User: I want to learn what makes a minibinder better against one target, a TerB family tellurite resistance protein from Gemmatimonadota. What are the two starting sequences?

Model: The target, possibly one domain of the full protein, is: MLDQLRRFIRHRRSVGVAAAPESPHDEIQLAATALLLDLAYADGEFTPDERAHIESALGRHFNLDEPCVNALLTIADRQRREAVDHFHFTRMLNQQLDVGQRVVLAEVMYGVILADGSVRDPESVLLRKLANLLDIAPGYLTEAGKRASEARQAL
The 92-residue starting binder is: DEEIDEVEELAEEFKDVFKDEYDGEVVDVLDQYLAFVRLIKAGASNEEVKEEFEKVKERAHEYASKHHNPDAYYLMLLYYVLKDLLERRLNQ

Computed backbone of the complex, before any changes:
Amino acid sequence: MLDQLRRFIRHRRSVGVAAAPESPHDEIQLAATALLLDLAYADGEFTPDERAHIESALGRHFNLDEPCVNALLTIADRQRREAVDHFHFTRMLNQQLDVGQRVVLAEVMYGVILADGSVRDPESVLLRKLANLLDIAPGYLTEAGKRASEARQAL
Amino acid sequence: DEEIDEVEELAEEFKDVFKDEYDGEVVDVLDQYLAFVRLIKAGASNEEVKEEFEKVKERAHEYASKHHNPDAYYLMLLYYVLKDLLERRLNQ
């Protein structure tokens, strides 16, 4: 954490004050990131490929620059370790996201479990649990899996 | 020990970035953070340190609820650094 803060302060000093784009809620970004990290840690390992996928998805979908993505990952990792269960995060997302945004989140979650080239049983079980808590119909979950697989092959 | 001096220095450097800010809201949060750090360095009791940390928590979350920019994220990052310092001190 101190190294991230030190790098940010140096950057901030060199470029001056710039307004970041407003987001609707830090809570939305934290909850989504916490679930992605829970999925990545489902088999006990958080791989560089999974981290790169999550970083790219957060930057793209939340319109965040690298310093904000790094802080978001650190903060969300802390909060998920303190959480009792996934329900807090999924309830928050259900209140704030429409069906289309939930399907996009499911696609990103599939991208995490596909990041090392294969789906493992603990990750697959957790993904189905999260999809159920996010009220994502099985047909939409299947489509999100196809889109995630196609996006990975296009890279 | 050495880490708390480093945290104090970083909070001062962060505050210095904003010395040209007219509203000073970020500076007010960092002043509260520095008050907590300095209380620890002065050898205050665990009860005094815990009480001061509640003010740190309130200021950090109040700022983050109003602002959605890189500064708010990094104030929250520093808040978690301070929380870790408190927890380690209390476990001694």
């Amino acid at each position: 954490m101190l190294d991230q803060l030190r790098r940010f302060i140096r950057h901030r000093r060199s470029v001056g004050v710039a307004a970041a784009p407003e987001s609707p809620h830090d809570e939305i970004q934290l909850a989504a990131t916490a679930l992605l990290l829970d999925l990545a840690y489902a088999d006990g390992e958080f791989t560089p490929d999974e981290r790169a996928h999550i970083e790219s998805a957060l930057g793209r979908h939340f319109n965040l620059d690298e310093p904000c993505v790094n802080a978001l990952l650190t903060i969300a990792d802390r909060q998920r370790r303190e959480a009792v269960d996934h329900f807090h995060f999924t309830r928050m997302l259900n209140q704030q996201l429409d069906v289309g945004q939930r399907v996009v989140l499911a696609e990103v979650m599939y991208g995490v479990i596909l990041a090392d080239g294969s789906v493992r049983d603990p990750e697959s079980v957790l993904l189905r649990k999260l999809a159920n808590l996010l009220d994502i119909a099985p047909g939409y979950l299947t489509e999100a899996g196809k889109r995630a697989s196609e996006a990975r092959q296009a890279l | 020990d050495e880490e708390i001096d480093e945290v104090e220095e970083l909070a001062e450097e962060f505050k210095d970035v904003f010395k040209d800010e007219y509203d000073g809201e970020v500076v007010d949060v960092l002043d509260q953070y520095l008050a907590f750090v300095r209380l620890i360095k002065a050898g205050a009791s665990n009860e005094e340190v815990k009480e001061e940390f509640e003010k740190v928590k309130e200021r950090a979350h109040e700022y983050a609820s109003k602002h959605h920019n890189p500064d708010a994220y990094y104030l929250m990052l520093l808040y978690y650094v301070l929380k870790d310092l408190l927890e380690r001190r209390l476990n001694q």

User: Where do they meet?

Model: The binder uses helix 1 and helix 4. They lie against the target's first helix, where greasy Leu2, Leu5, Phe8 and Ile9 sit among arginines 6, 10, 12 and 13, and helix 4 also reaches the target's Ala71. Structures and changes in binding alike are computed here, not measured.

User: Start with a triple mutant: V17E in helix 1, H68R in the loop before helix 4, and D84Q in helix 4.

Model: Val17 rests on the target's Arg12 and Arg13; His68 and Asp84 have no steady contact. Together the mutations are predicted to be severely damaging, so the starting design remains the current lead. The model gives no trustworthy placement for the new side chains. One possible reason is that a charged residue replaces a greasy one at 17, even though glutamate might have been expected to suit arginines.

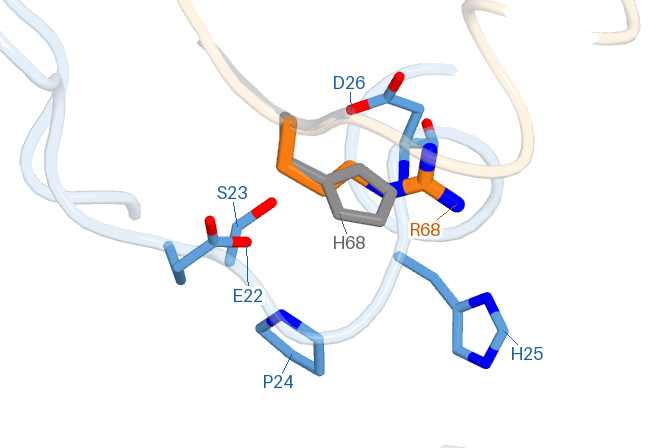
H68R laid onto the earlier design's pose, with the old side chain gray, the new one orange, and target residues Glu22, Ser23, Pro24, His25 and Asp26 blue. Only one of the repeated predictions is pictured each time, with dashes for its possible hydrogen bonds; the description keeps to bonds found in a majority of the models.

User: Next, L10W in helix 1, with K83R and D84F in helix 4.

Model: Leu10 sits among the target's Leu2, Leu5, Arg6 and Ile9, while Lys83 and Asp84 touch nothing steadily. This mutant, too, is predicted to be heavily damaging, and it is dropped. Its pose is too uncertain to read contacts from. Tryptophan's bulk may be too much for leucine's place, but the other two mutations could share the blame.

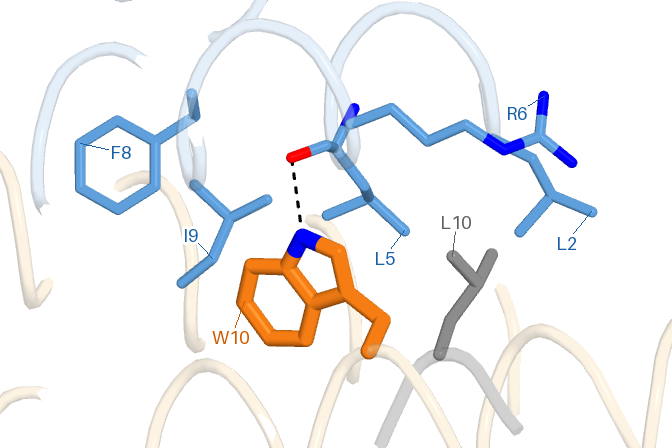
L10W in close-up, with the target's Leu2, Leu5, Arg6, Phe8 and Ile9.

User: What about two neighbors in helix 4, L77W and L78I?

Model: In the current lead, Leu77 only grazes the target's Met1 and Leu5, and Leu78 rests on Leu5. Changing both is predicted to be damaging, so neither is kept. With no dependable pose, the contacts can't say which mutation matters more, or why.

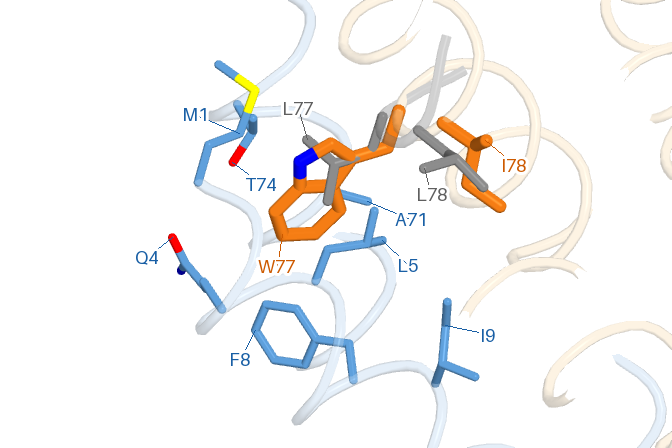
L77W and L78I in close-up, with the target's Met1, Gln4, Leu5, Phe8, Ile9, Ala71 and Thr74.

User: And Y74V, Y80V and K83R, all in helix 4?

Model: Tyr74 covers the target's Gln4, Leu5 and Phe8; Tyr80 and Lys83 lack steady contacts. The prediction is again damaging, and the current lead stands. The new contacts can't be placed reliably, so the loss can't be pinned on Tyr74 just because it was the one touching the target.

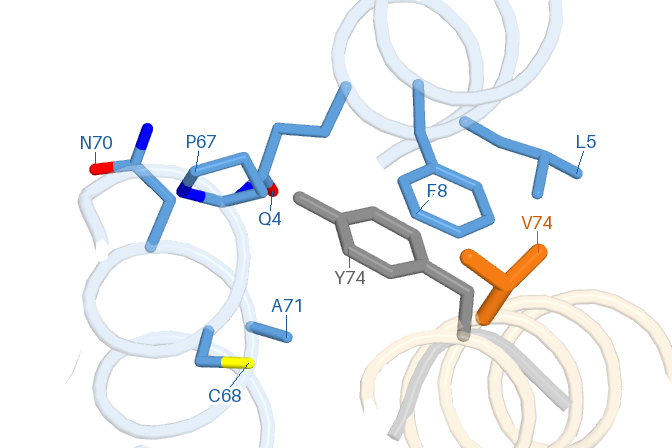
Y74V laid onto the earlier design's pose, with the target's Gln4, Leu5, Phe8, Pro67, Cys68, Asn70 and Ala71.

User: Try L10W again, this time with F18N, also in helix 1.

Model: Leu10 has the same greasy surroundings as before, and Phe18 lies against the target's Arg12. The pair is predicted to be damaging and isn't carried forward. The modelled interface is unreliable once more. Tryptophan's size is again a plausible problem, though F18N also swaps a large aromatic for a small polar residue.

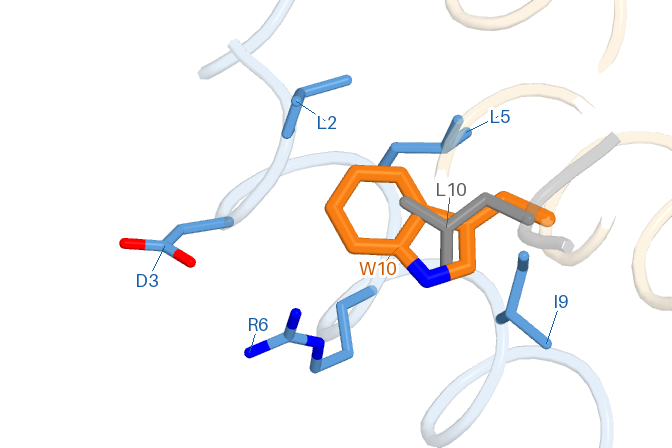
L10W in close-up, with the target's Leu2, Asp3, Leu5, Arg6 and Ile9.

User: Now D71K and L77Y in helix 4.

Model: Asp71 forms a salt bridge with the target's Arg12, and Leu77 makes only its light contacts with Met1 and Leu5. Binding is predicted to be essentially unchanged: the mutant is tolerated, but doesn't replace the current lead. Lys71 loses the salt bridge. Tyr77 hydrogen-bonds to Gln4, Asp65 and the backbone of Met1, and also touches Leu5, Pro67 and Cys68. Meanwhile, the binder's Leu10 loses Leu5 and Ile9. Gains and losses may simply cancel.

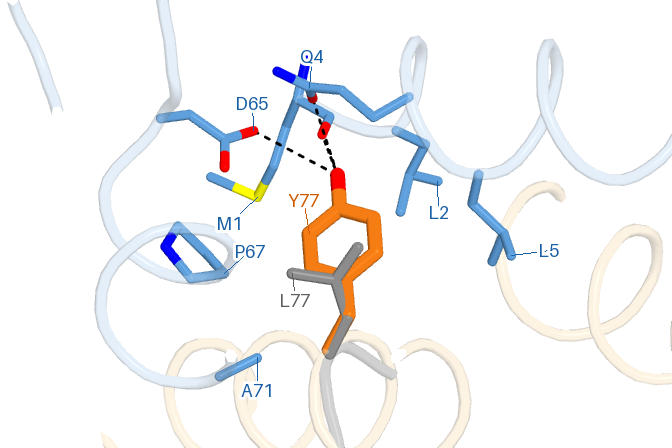
L77Y, with the old binder laid onto the new pose, and the target's Met1, Leu2, Gln4, Leu5, Asp65, Pro67 and Ala71.

User: Then E13M in helix 1, with L78V and Y80K in helix 4?

Model: At Glu13 the binder's backbone hydrogen-bonds to the target's Arg13. Leu78 touches Leu5, and Tyr80 has no steady partner. This mutant is predicted to be strongly damaging, so all three mutations are discarded. No pose can be trusted. The binder loses a negative charge and gains a positive one against an arginine-rich surface, which probably doesn't help.

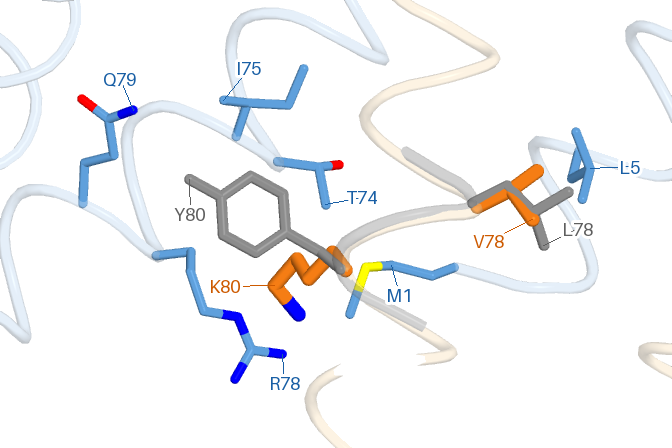
Y80K and L78V laid onto the earlier design's pose, with the target's Met1, Leu5, Thr74, Ile75, Arg78 and Gln79.

User: How about L77F with V81I, one helical turn further along?

Model: Leu77 still makes just light contact with Met1 and Leu5, while Val81 sits on Met1 and Leu2. The prediction is damaging, and the current lead is unchanged. The new contacts are unclear. Phenylalanine lacks the hydroxyl that let Tyr77 hydrogen-bond, which may be part of the story, but V81I changed too.

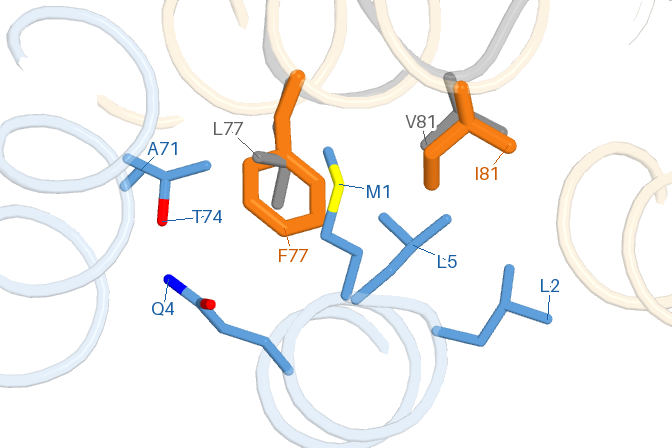
L77F and V81I in close-up, with the target's Met1, Leu2, Gln4, Leu5, Ala71 and Thr74.

User: A single mutation now: P70T, at the start of helix 4.

Model: Pro70 touches the target's Phe8. Replacing it is predicted to be advantageous, and P70T joins the current lead. Thr70 keeps Phe8 and adds Pro67 and Cys68, while the backbone of the binder's His68 now hydrogen-bonds with Glu22 and Ser23. Those added contacts are a likely reason, and here the gain belongs to one mutation.

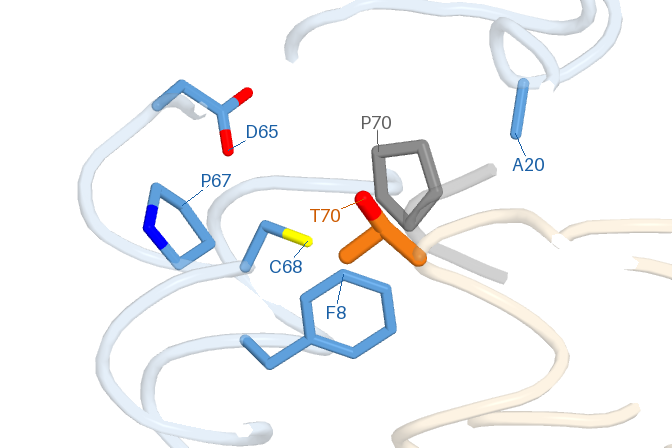
P70T in close-up, with the target's Phe8, Ala20, Asp65, Pro67 and Cys68.

User: From there, D20A in the loop after helix 1, plus D84E in helix 4.

Model: In this lead, Asp20 brushes the target's Val17, and Asp84 now has a salt bridge with Arg78. The double mutant is predicted to be very damaging and is rejected. Glu84 keeps the salt bridge, but Ala20 touches nothing steadily. Elsewhere, the binder's Asp16 loses its salt bridge with Arg13, and His68 loses its backbone hydrogen bonds. Why such small changes cost so much isn't clear from the contacts.

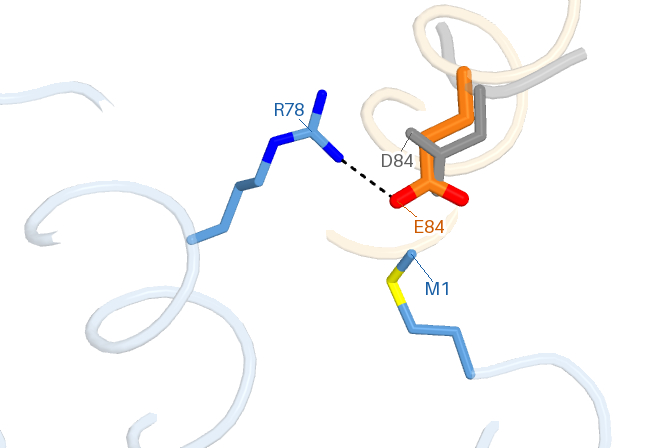
D84E in close-up, with the target's Met1 and Arg78.

User: E21D in that same loop, and M76K in helix 4?

Model: Glu21 rests on the target's Val17, and Met76 on Ile75. Together these mutations are predicted to be advantageous, and both are carried forward. Asp21 gains a salt bridge with Arg12, Lys76 still touches Ile75, and the binder's Phe18 now meets Phe8 and Arg12. The new pairing of opposite charges may contribute, but the two mutations weren't separated.

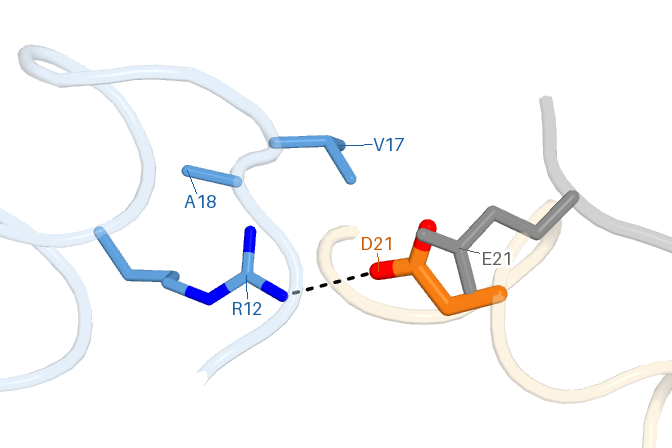
E21D in close-up, with the target's Arg12, Val17 and Ala18.

User: Next, D28E in helix 2, with Y73I and L78F in helix 4.

Model: Asp28 is away from the target. Tyr73 is busy: it touches Asp26, Leu30, Cys68, Leu72 and Ile75, and hydrogen-bonds to Gln29. Leu78 sits on Leu5. The mutant is predicted to be advantageous, so all three mutations enter the current lead. Ile73 keeps only Asp26, Phe78 stays on Leu5, and Thr70 gains a backbone pairing with Pro21. A larger greasy side chain at 78 may help offset what Tyr73 gave up, though that remains a guess.

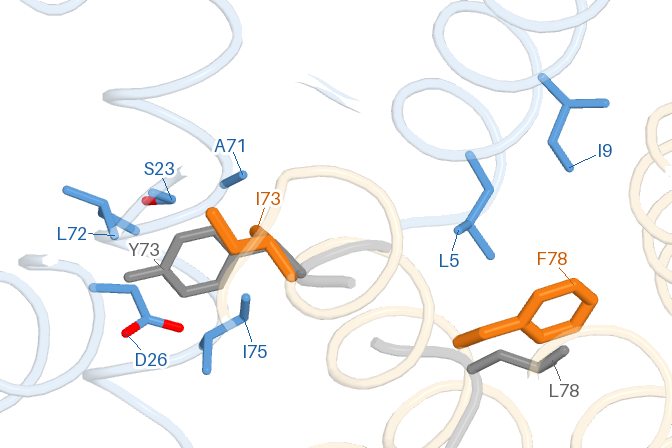
Y73I and L78F in close-up, with the target's Leu5, Ile9, Ser23, Asp26, Ala71, Leu72 and Ile75.

User: What of V17I in helix 1 and Y74G in helix 4?

Model: Val17 touches the target's Arg12 and Arg13; Tyr74 now lies against Phe8 and Ala71. This pair is predicted to be advantageous, and both mutations are kept. Ile17 holds the same two arginines, while Gly74 has only slight contact with Leu5 and Phe8. The binder's Leu10 regains Leu5, and Glu13 forms a salt bridge with Arg10. Isoleucine's extra greasy bulk could help, but the contacts don't isolate it from Y74G.

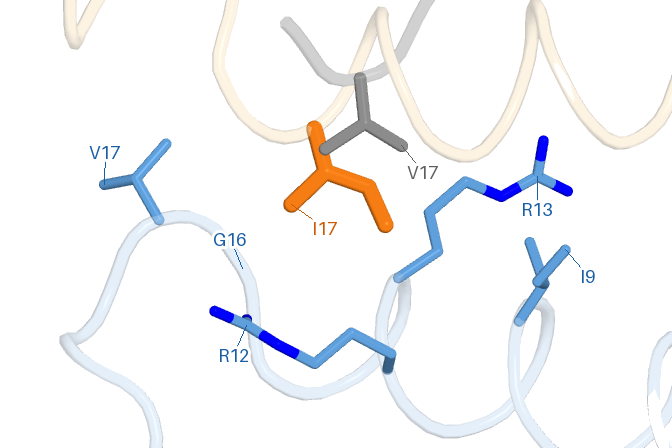
V17I in close-up, with the target's Ile9, Arg10's neighbors Arg12 and Arg13, Gly16 and Val17.

User: Now L10E in helix 1 and F78D in helix 4.

Model: Leu10 touches Leu5, Arg6 and Ile9, and Phe78 touches Leu5 and Ile9. The prediction is drastically damaging, and the current lead stays put. No reliable pose remains. Putting two negative charges where greasy side chains met the target's greasy patch is a likely cause.

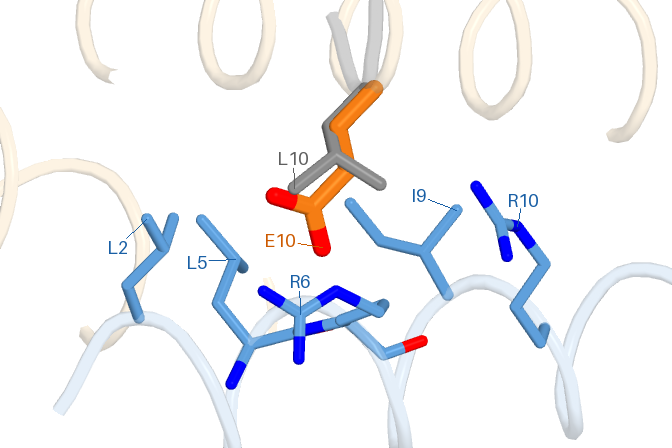
L10E laid onto the earlier design's pose, with the target's Leu2, Leu5, Arg6, Ile9 and Arg10.

User: And I17R in helix 1 with D71E in helix 4?

Model: Ile17 lies on Arg12 and Arg13; Asp71 bridges to Arg12 and touches Ala20. This mutant is predicted to be damaging, and neither mutation is adopted. Arg17 hydrogen-bonds to the backbone of Ile9, but its charge sits near that of Arg13, a probable penalty. Glu71 loses steady contact altogether, despite keeping aspartate's charge.

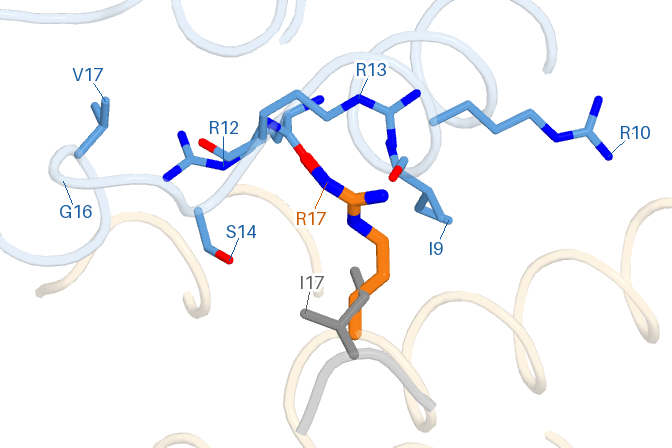
I17R in close-up, with the target's Ile9, Arg10, Arg12, Arg13, Ser14, Gly16 and Val17.

User: Which design comes out best, and what does this target want from a binder?

Model: The best is the lead formed by V17I and Y74G, which also carries P70T, E21D, M76K, D28E, Y73I and L78F. It is predicted to bind far better than the start, though whether it really binds is unknown. Its sequence is: DEEIDEVEELAEEFKDIFKDDYDGEVVEVLDQYLAFVRLIKAGASNEEVKEEFEKVKERAHEYASKHHNTDAIGLKLFYYVLKDLLERRLNQ

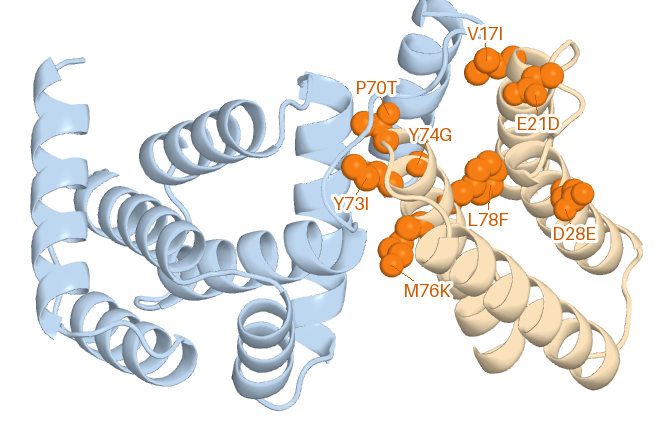
The whole final complex, with the target pale blue, the binder pale orange, and side chains that differ from the start shown as orange spheres.

The predictions favor a greasy core facing the target's Leu2, Leu5 and Ile9. Leu10 looks best left alone: tryptophan and glutamate there appeared only in damaging mutants. Position 78 favors a greasy residue, with phenylalanine in an advantageous mutant and aspartate in a very damaging one. Leucine is the safe choice at 77, where tyrosine was merely tolerated. Position 17 favors valine or isoleucine over either charge.

Around that core, the arginines favor acidic partners: in the final model, Glu6 pairs with Arg6, Glu13 with Arg10, Asp71 with Arg12, and Asp84 with Arg78. Length may matter as well as charge, since D71E and D84E both sat in damaging mutants. Lys76 suits a different spot, pairing with the target's Asp26.

Thr70 has the clearest support, having been tested alone. Bulk at 74 seems unnecessary, given glycine in the final design. The things to avoid are charges in the greasy core, oversized residues at 10, and extra positive charge beside the arginines. Most of these mutations were tested together, so their separate effects remain uncertain.